Q: The target is a bacterial SCP domain-containing protein, with this sequence: MKTCILAAIVLATAAPAFASDMTDQILAVHNRERAEVGVAPLVWSDELADGAQQWADHLAGSGKFEHSSTGDGENLWMGTTGYYSYSQMAQGWADEKALFKYGAFPDLSTDGNWASVGHYTQMIWSNTTQVGCAKGTGSGMDVLVCRYRTPGNYWGQKPY

The starting minibinder, which is the first template, reads: MTIVEKVLKEMKKKNIDIEMIHSILPYKGYLKLRVIIKDGGKYKEREIYLYDNGKVEVRKVIR

Backbone model:
């Protein structure tokens, strides 16, 4: 008489692994897009992130939505608190690549309006070497501020 | 006035019934909104361009 041992199949429903910190998620999206166009990866800057935090807190606290007047490059995003990961926020900028056409700034968009691709072109700007970001929260909205050094979107220059 | 209050005011002028604002991205001369609207008793996702001059363009989200 052969004894059969039935192996129980345990369906382990692992929760999706997530919550890389903001740094990891932001860098992953930026550096994936940069790799696609053959541009060196960005490195994180705590100095840029600290400045971005001050601006993000200002926007979230005031309800204003406007660029600062620093000398750094800057991308802004606002959305409903708790609905978006940092990867999704940065992807909202990266999705502009669908309108991107290679050329010298400001001639970078198939729709004739560089503003339509300006977040994306900053993400992939070859002369930009550093990024730092921060999030502010207020009135049910998250505000993401990313700053870039050296700033991209410089008139007459190609992004890469 | 907050940017959300401004957006809702402008949408009301255009008879656009915003249920939720998912995201706002700033552009030179306009805001790009990703929203849920209520239209004919149904909820629909839309991409809305709100220009500084008050012009509004509404587009279906394609993806």
């Amino acid at each position: 008489m052969k004894t059969c041992i039935l192996a129980a199949i345990v369906l382990a429903t692992a929760a999706p692994a997530f919550a890389s910190d903001m740094t990891d998620q932001i860098l992953a999206v930026h550096n994936r897009e940069r790799a696609e166009v053959g541009v060196a990866p960005l490195v994180w800057s705590d100095e840029l992130a600290d400045g971005a935090q001050q601006w993000a807190d200002h926007l979230a606290g005031s309800g204003k939505f406007e660029h600062s007047s620093t000398g750094d490059g800057e991308n802004l995003w606002m959305g409903t608190t708790g609905y978006y990961s940092y990867s999704q926020m940065a992807q909202g900028w990266a999705d502009e690549k669908a309108l991107f056409k290679y050329g010298a700034f400001p001639d970078l968009s198939t729709d004739g309006n560089w503003a339509s691709v300006g977040h994306y072109t900053q993400m992939i700007w070859s002369n930009t070497t550093q990024v730092g970001c921060a999030k502010g929260t207020g009135s049910g909205m998250d505000v993401l501020v990313c700053r870039y050094r050296t700033p991209g979107n410089y008139w007459g220059q190609k992004p890469y | 006035m907050t940017i959300v209050e401004k957006v809702l005011k402008e949408m009301k002028k255009k008879n656009i019934d915003i249920e939720m604002i998912h995201s706002i991205l700033p552009y030179k001369g306009y805001l790009k909104l990703r929203v849920i609207i209520k239209d004919g008793g149904k909820y629909k996702e839309r991409e809305i361009y709100l220009y500084d001059n008050g012009k509004v363009e509404v587009r279906k989200v394609i993806r």

A: Every structure and binding outcome here comes from computation rather than experiment.

Q: Tell me whether L25R leaves the binder binding the target better or worse than the template.

A: Worse, by prediction. The binder's Leu25, on its first strand, rests against the target's Trp77. With arginine, no reliable bound arrangement emerges. A long, charged side chain is probably a poor substitute for leucine's nonpolar contact with that ring.

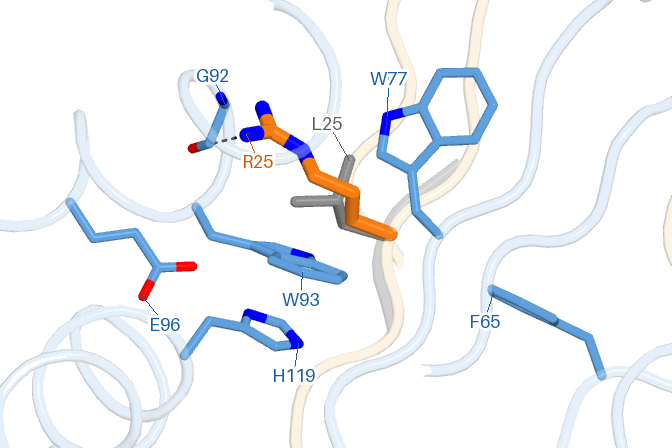
L25R near target Trp77, Trp93 and Glu96, with the old side chain gray, the new one orange and target residues blue. Throughout, dashed lines are the polar contacts of just the one model drawn; the text counts only contacts that most of the models share.

Q: Would I21T with Y27F leave the binder binding any differently?

A: Yes, more weakly, the prediction says. On the first strand, binder Ile21 makes a backbone hydrogen bond to target Thr80. Binder Tyr27 hydrogen-bonds to target Glu96 and lies against it, Ala115, Ser116 and His119. The variant's placement is uncertain. Losing the tyrosine hydroxyl could matter, but neither replacement is isolated.

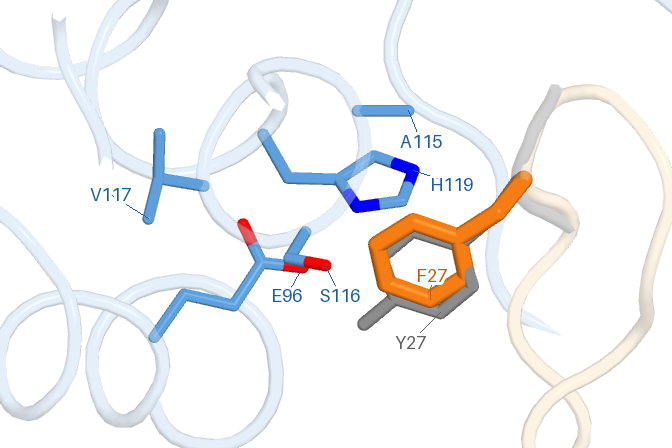
Y27F with target Glu96, Ala115, Ser116 and His119.

Q: How does the V4S variant fare against the target, compared with the template?

A: It is predicted to fare worse. Val4, in the binder's first helix, touches target Met141, while the serine variant has no dependable docking position. Small, polar serine likely offers methionine too little hydrophobic surface.

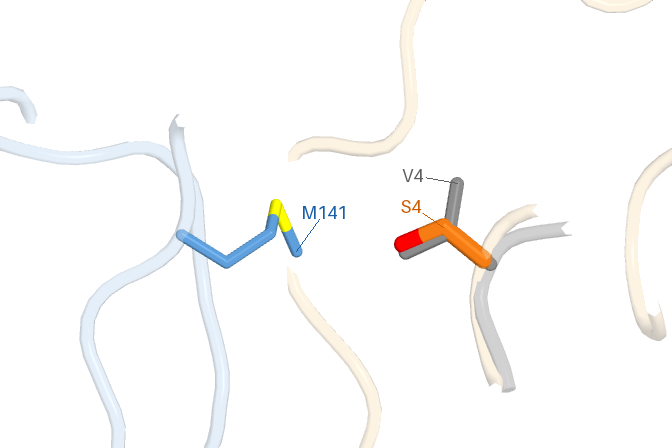
V4S beside target Met141.

Q: Would the Y27S variant be a stronger or a weaker candidate?

A: Weaker, going by the prediction, and its position on the target is unresolved. Serine keeps a hydroxyl, but is probably too short to reach target Glu96 or cover the neighboring helical surface as tyrosine does.

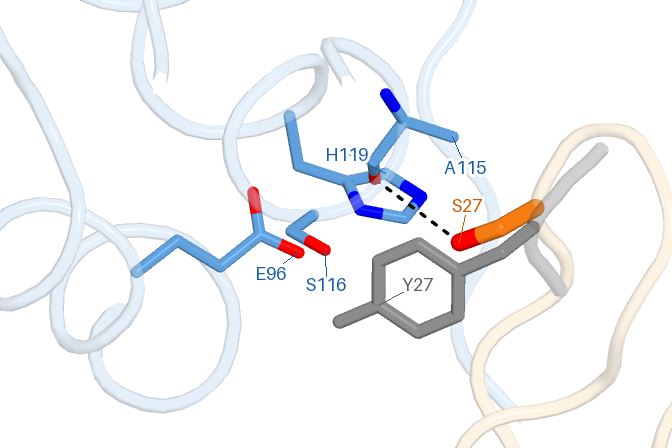
Y27S with target Glu96, Ala115, Ser116 and His119.

Q: Tell me whether the H22L design binds the target better or worse than the template.

A: Far better, as computed, and this becomes the template. On the binder's first strand, His22 pairs backbone to backbone with target Thr80, and both touches and hydrogen-bonds to target Tyr84. Leucine gives up the bond to Tyr84, keeps the other contacts and also reaches target Tyr83. These aromatic rings seem to prefer a nonpolar neighbor.

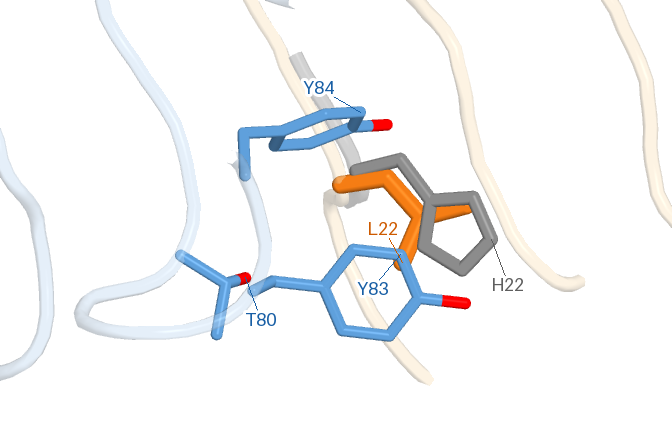
H22L with target Thr80, Tyr83 and Tyr84.

Q: Would Y27S, made on this new template, change binding?

A: Yes, predicted binding is much weaker. Binder Tyr27 still holds target Glu96 and its neighbors in the template, and the serine variant again cannot be placed reliably. Leucine at binder position 22 apparently cannot compensate.

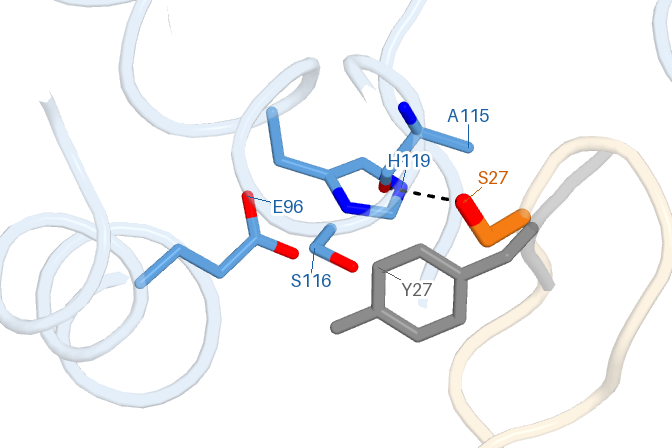
Y27S shown with target Glu96, Ala115, Ser116 and His119.

Q: How does the design with I3Y and I21A fare?

A: Far worse, in the prediction. Ile3, in the binder's first helix, shares a backbone hydrogen bond with target Gly63 and nestles against target Phe65 and Met78. Binder Ile21 bonds through its backbone to target Thr80. The variant has no trustworthy bound structure. Tyrosine may crowd the site, or alanine may support the strand poorly; the effects cannot be separated.

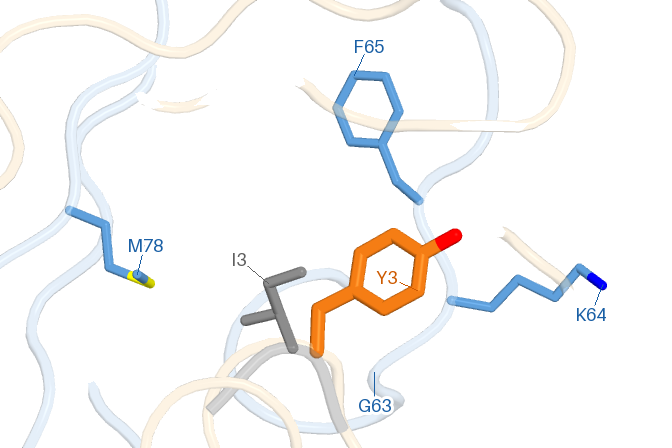
I3Y with target Gly63, Phe65 and Met78.

Q: Would Y27W make a stronger or a weaker candidate?

A: A much weaker one, as modelled, with no settled docking position. Tryptophan is aromatic, but bulkier than tyrosine and without its hydroxyl. Together with serine, it suggests that the site by target Glu96 and His119 needs both tyrosine's shape and its polar tip.

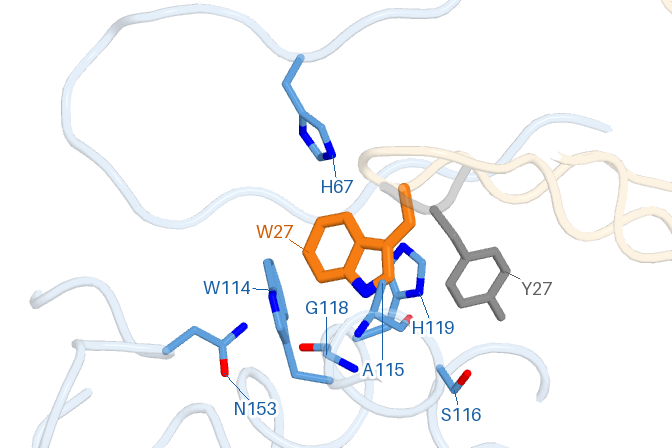
Y27W with target Trp114, Ala115, Ser116 and His119.

Q: Does Y30E leave the binder binding better or worse?

A: Far worse, by prediction. Tyr30, on the binder's second strand, hydrogen-bonds to target Ser116 in the starting design, but in this template only grazes Asn113, Ala115 and Ser116. The glutamate variant cannot be positioned with confidence. Such light contacts do not explain so large a loss.

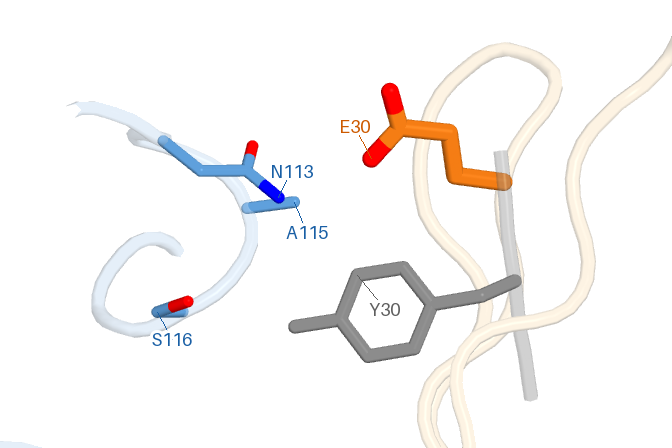
Y30E with target Asn113, Ala115 and Ser116.

Q: Would V4A with L25Q alter binding?

A: Yes, it is expected to be much weaker. Binder Val4 and Leu25 cover target Met141 and Trp77 respectively, and the variant lacks a reliable bound arrangement. Alanine is smaller and glutamine more polar, so both may weaken hydrophobic packing. That fits V4S and L25R, though the share of each is unknown.

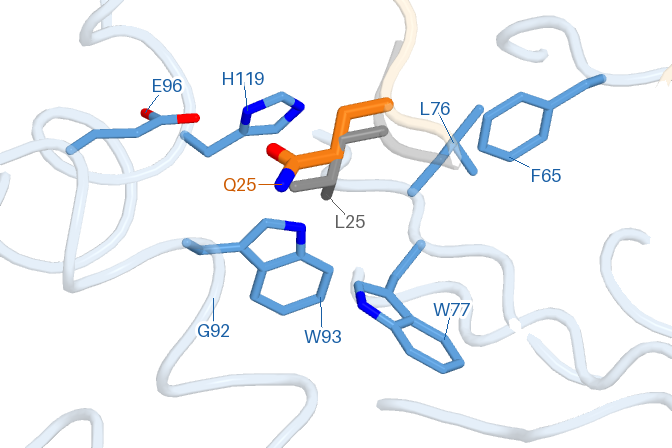
L25Q with target Leu76, Trp77, Trp93 and Glu96.

Q: How does the design with I3V and M11A compare with the template?

A: It is predicted to fare better, and both replacements carry forward. Binder Val3 keeps isoleucine's backbone bond to target Gly63 and its packing against Phe65 and Met78. Position 11, in the same binder helix, has no lasting target contact before or after. The contacts neither explain the gain nor show which replacement supplies it.

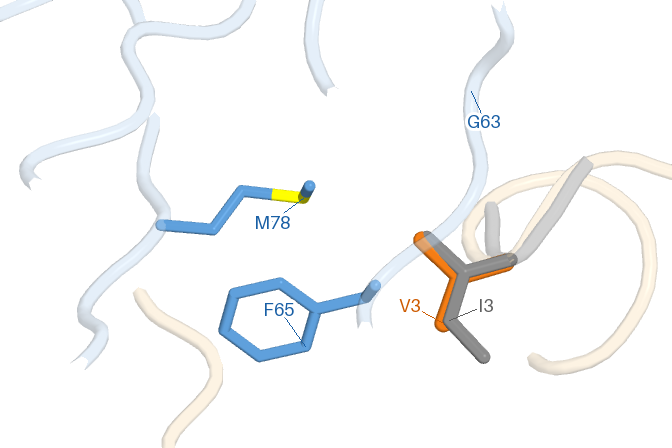
I3V with target Gly63, Phe65 and Met78.

Q: Would G40K make a stronger or a weaker candidate?

A: Neither; it is computed to be about equivalent, so the template stays. Position 40 lies in a binder loop, where neither glycine nor lysine engages the target steadily.

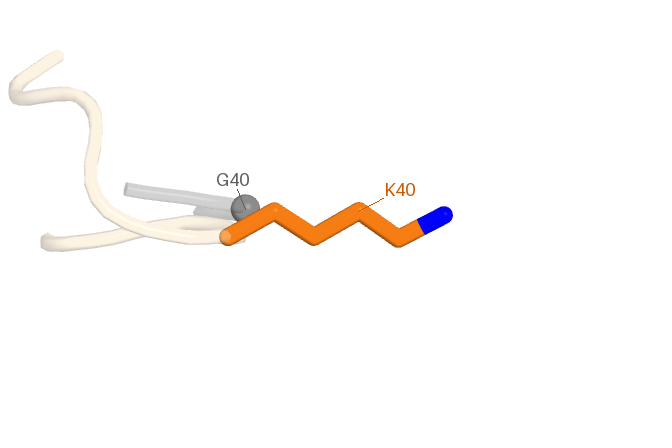
G40K, with no target residue near enough to draw.

Q: Tell me whether V7I leaves the binder holding the target better or worse.

A: Better, as predicted, and it joins the template. Neither residue at this position in the binder's first helix keeps contact with the target. Isoleucine's extra carbon might improve packing within the binder, but the interface offers no explanation.

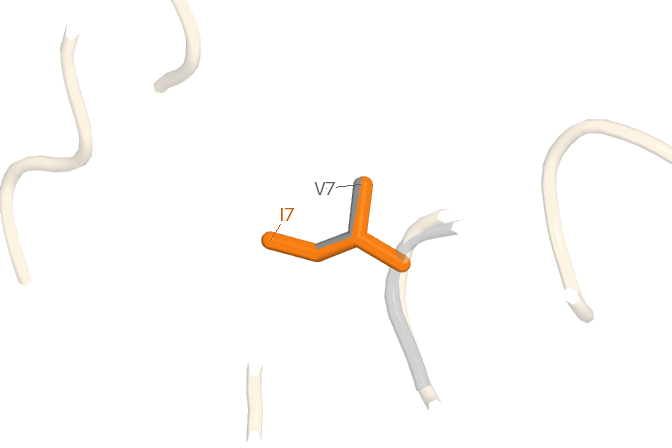
V7I, with no target residue within drawing range.

Q: Would L31D leave the binder binding any differently?

A: Yes, far more weakly, according to the prediction. Leu31, on the binder's second strand, just brushes target Phe65, and aspartate makes no steady target contact. That small loss seems insufficient on its own; a charge here may disrupt the binder's hydrophobic packing.

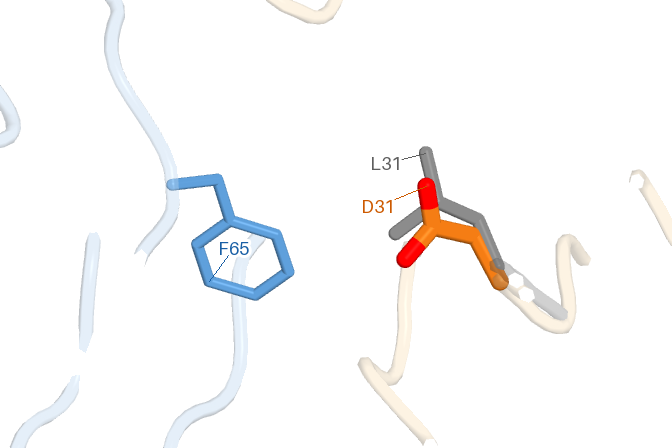
L31D near target Phe65.

Q: How does L31E fare against the target?

A: Also far worse than the template, as computed. Where leucine lightly touches target Phe65, glutamate leaves the whole binder's placement in doubt. The longer acid is no remedy, suggesting that this position needs nonpolar character.

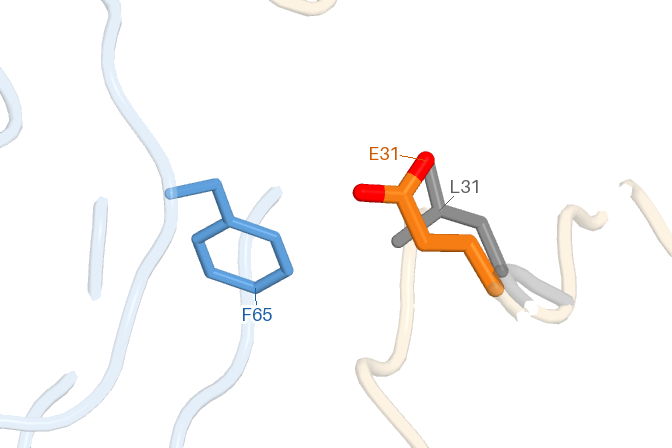
L31E near target Phe65.

Q: Would L33V with Y43L be a stronger or a weaker candidate?

A: Stronger, the prediction indicates, and both enter the template. These positions, on the binder's second and third strands, have no persistent target contact before or after. An effect on the fold is possible, but the contacts do not show one, and neither replacement can be credited alone.

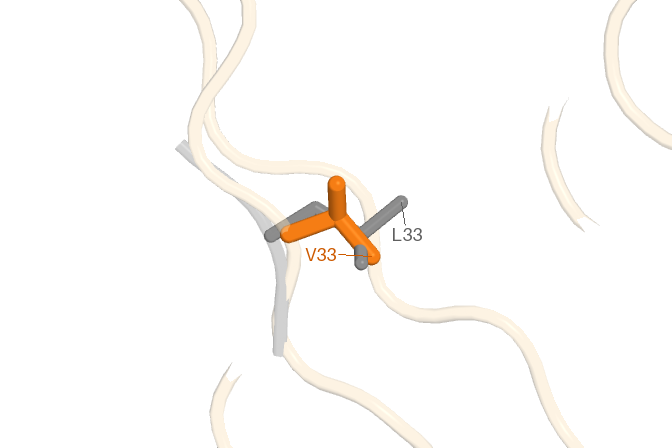
L33V, with no target residue close enough to show.

Q: Does the design with S23T and K42E bind the target better or worse than the template?

A: Neither; predicted binding is about equal, and the replacements are not kept. On the binder's first strand, Thr23 touches target Trp77 and Tyr84 as serine does, although binder Leu22 loses its packing against Tyr84. Position 42, on the binder's third strand, has no steady target contact with either charge.

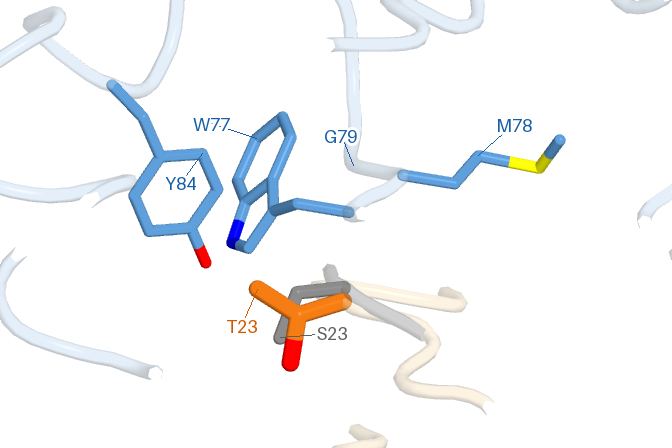
S23T with target Trp77, Met78, Gly79 and Tyr84.

Q: Would I24V change binding?

A: No, essentially not, as modelled, so isoleucine stays. On the binder's first strand, valine preserves both the backbone pairing with target Met78 and the packing against Met78 and Phe65. Either branched, nonpolar side chain appears adequate.

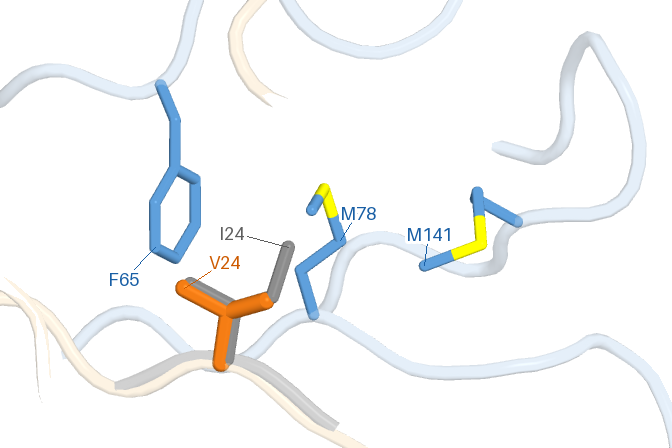
I24V with target Phe65, Met78 and Met141.

Q: Which design is best overall?

A: The one carrying I3V, V7I, M11A, H22L, L33V and Y43L. It is predicted to bind far better than the start, with a confidently modelled interface. Its sequence is: MTVVEKILKEAKKKNIDIEMILSILPYKGYLKVRVIIKDGGKLKEREIYLYDNGKVEVRKVIR

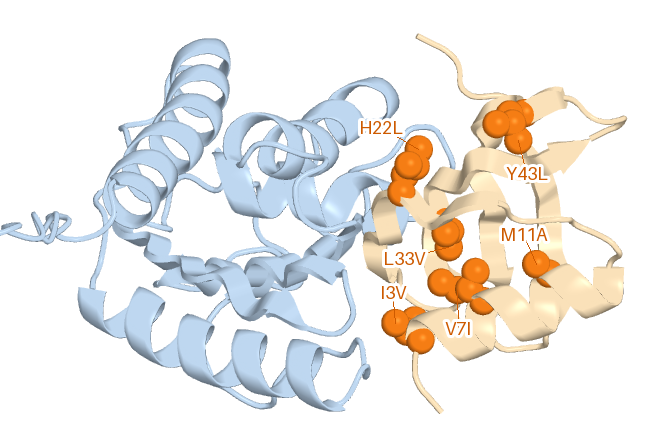
The final complex, with the target pale blue, the binder pale orange and the side chains that differ from the start as orange spheres.

Q: What does this target want from a binder?

A: The predictions favor a strand that pairs with the target's backbone, through binder positions 22 and 24 at target Thr80 and Met78, and carries mostly nonpolar side chains. Leucine suits position 22, against target Tyr83 and Tyr84, and position 25, against Trp77. Isoleucine or valine suits position 24, over target Phe65 and Met78, while serine or threonine appears acceptable at 23. Binder Met20 and Pro26 add packing but remain untested. At position 27, tyrosine is favored, bonding to target Glu96 and lying against Ala115, Ser116 and His119.

On the binder's helix, the predictions favor compact, branched side chains: valine or isoleucine at position 3, by target Phe65 and Met78, and valine at 4, by Met141. Positions without target contact can also matter, as V7I suggests.

They disfavor serine at binder position 4, arginine at 25, serine or tryptophan at 27, glutamate at 30 and either acid at 31. Tyrosine at 3, alanine at 4, threonine or alanine at 21, glutamine at 25 and phenylalanine at 27 also warrant caution, though each appears only alongside another replacement.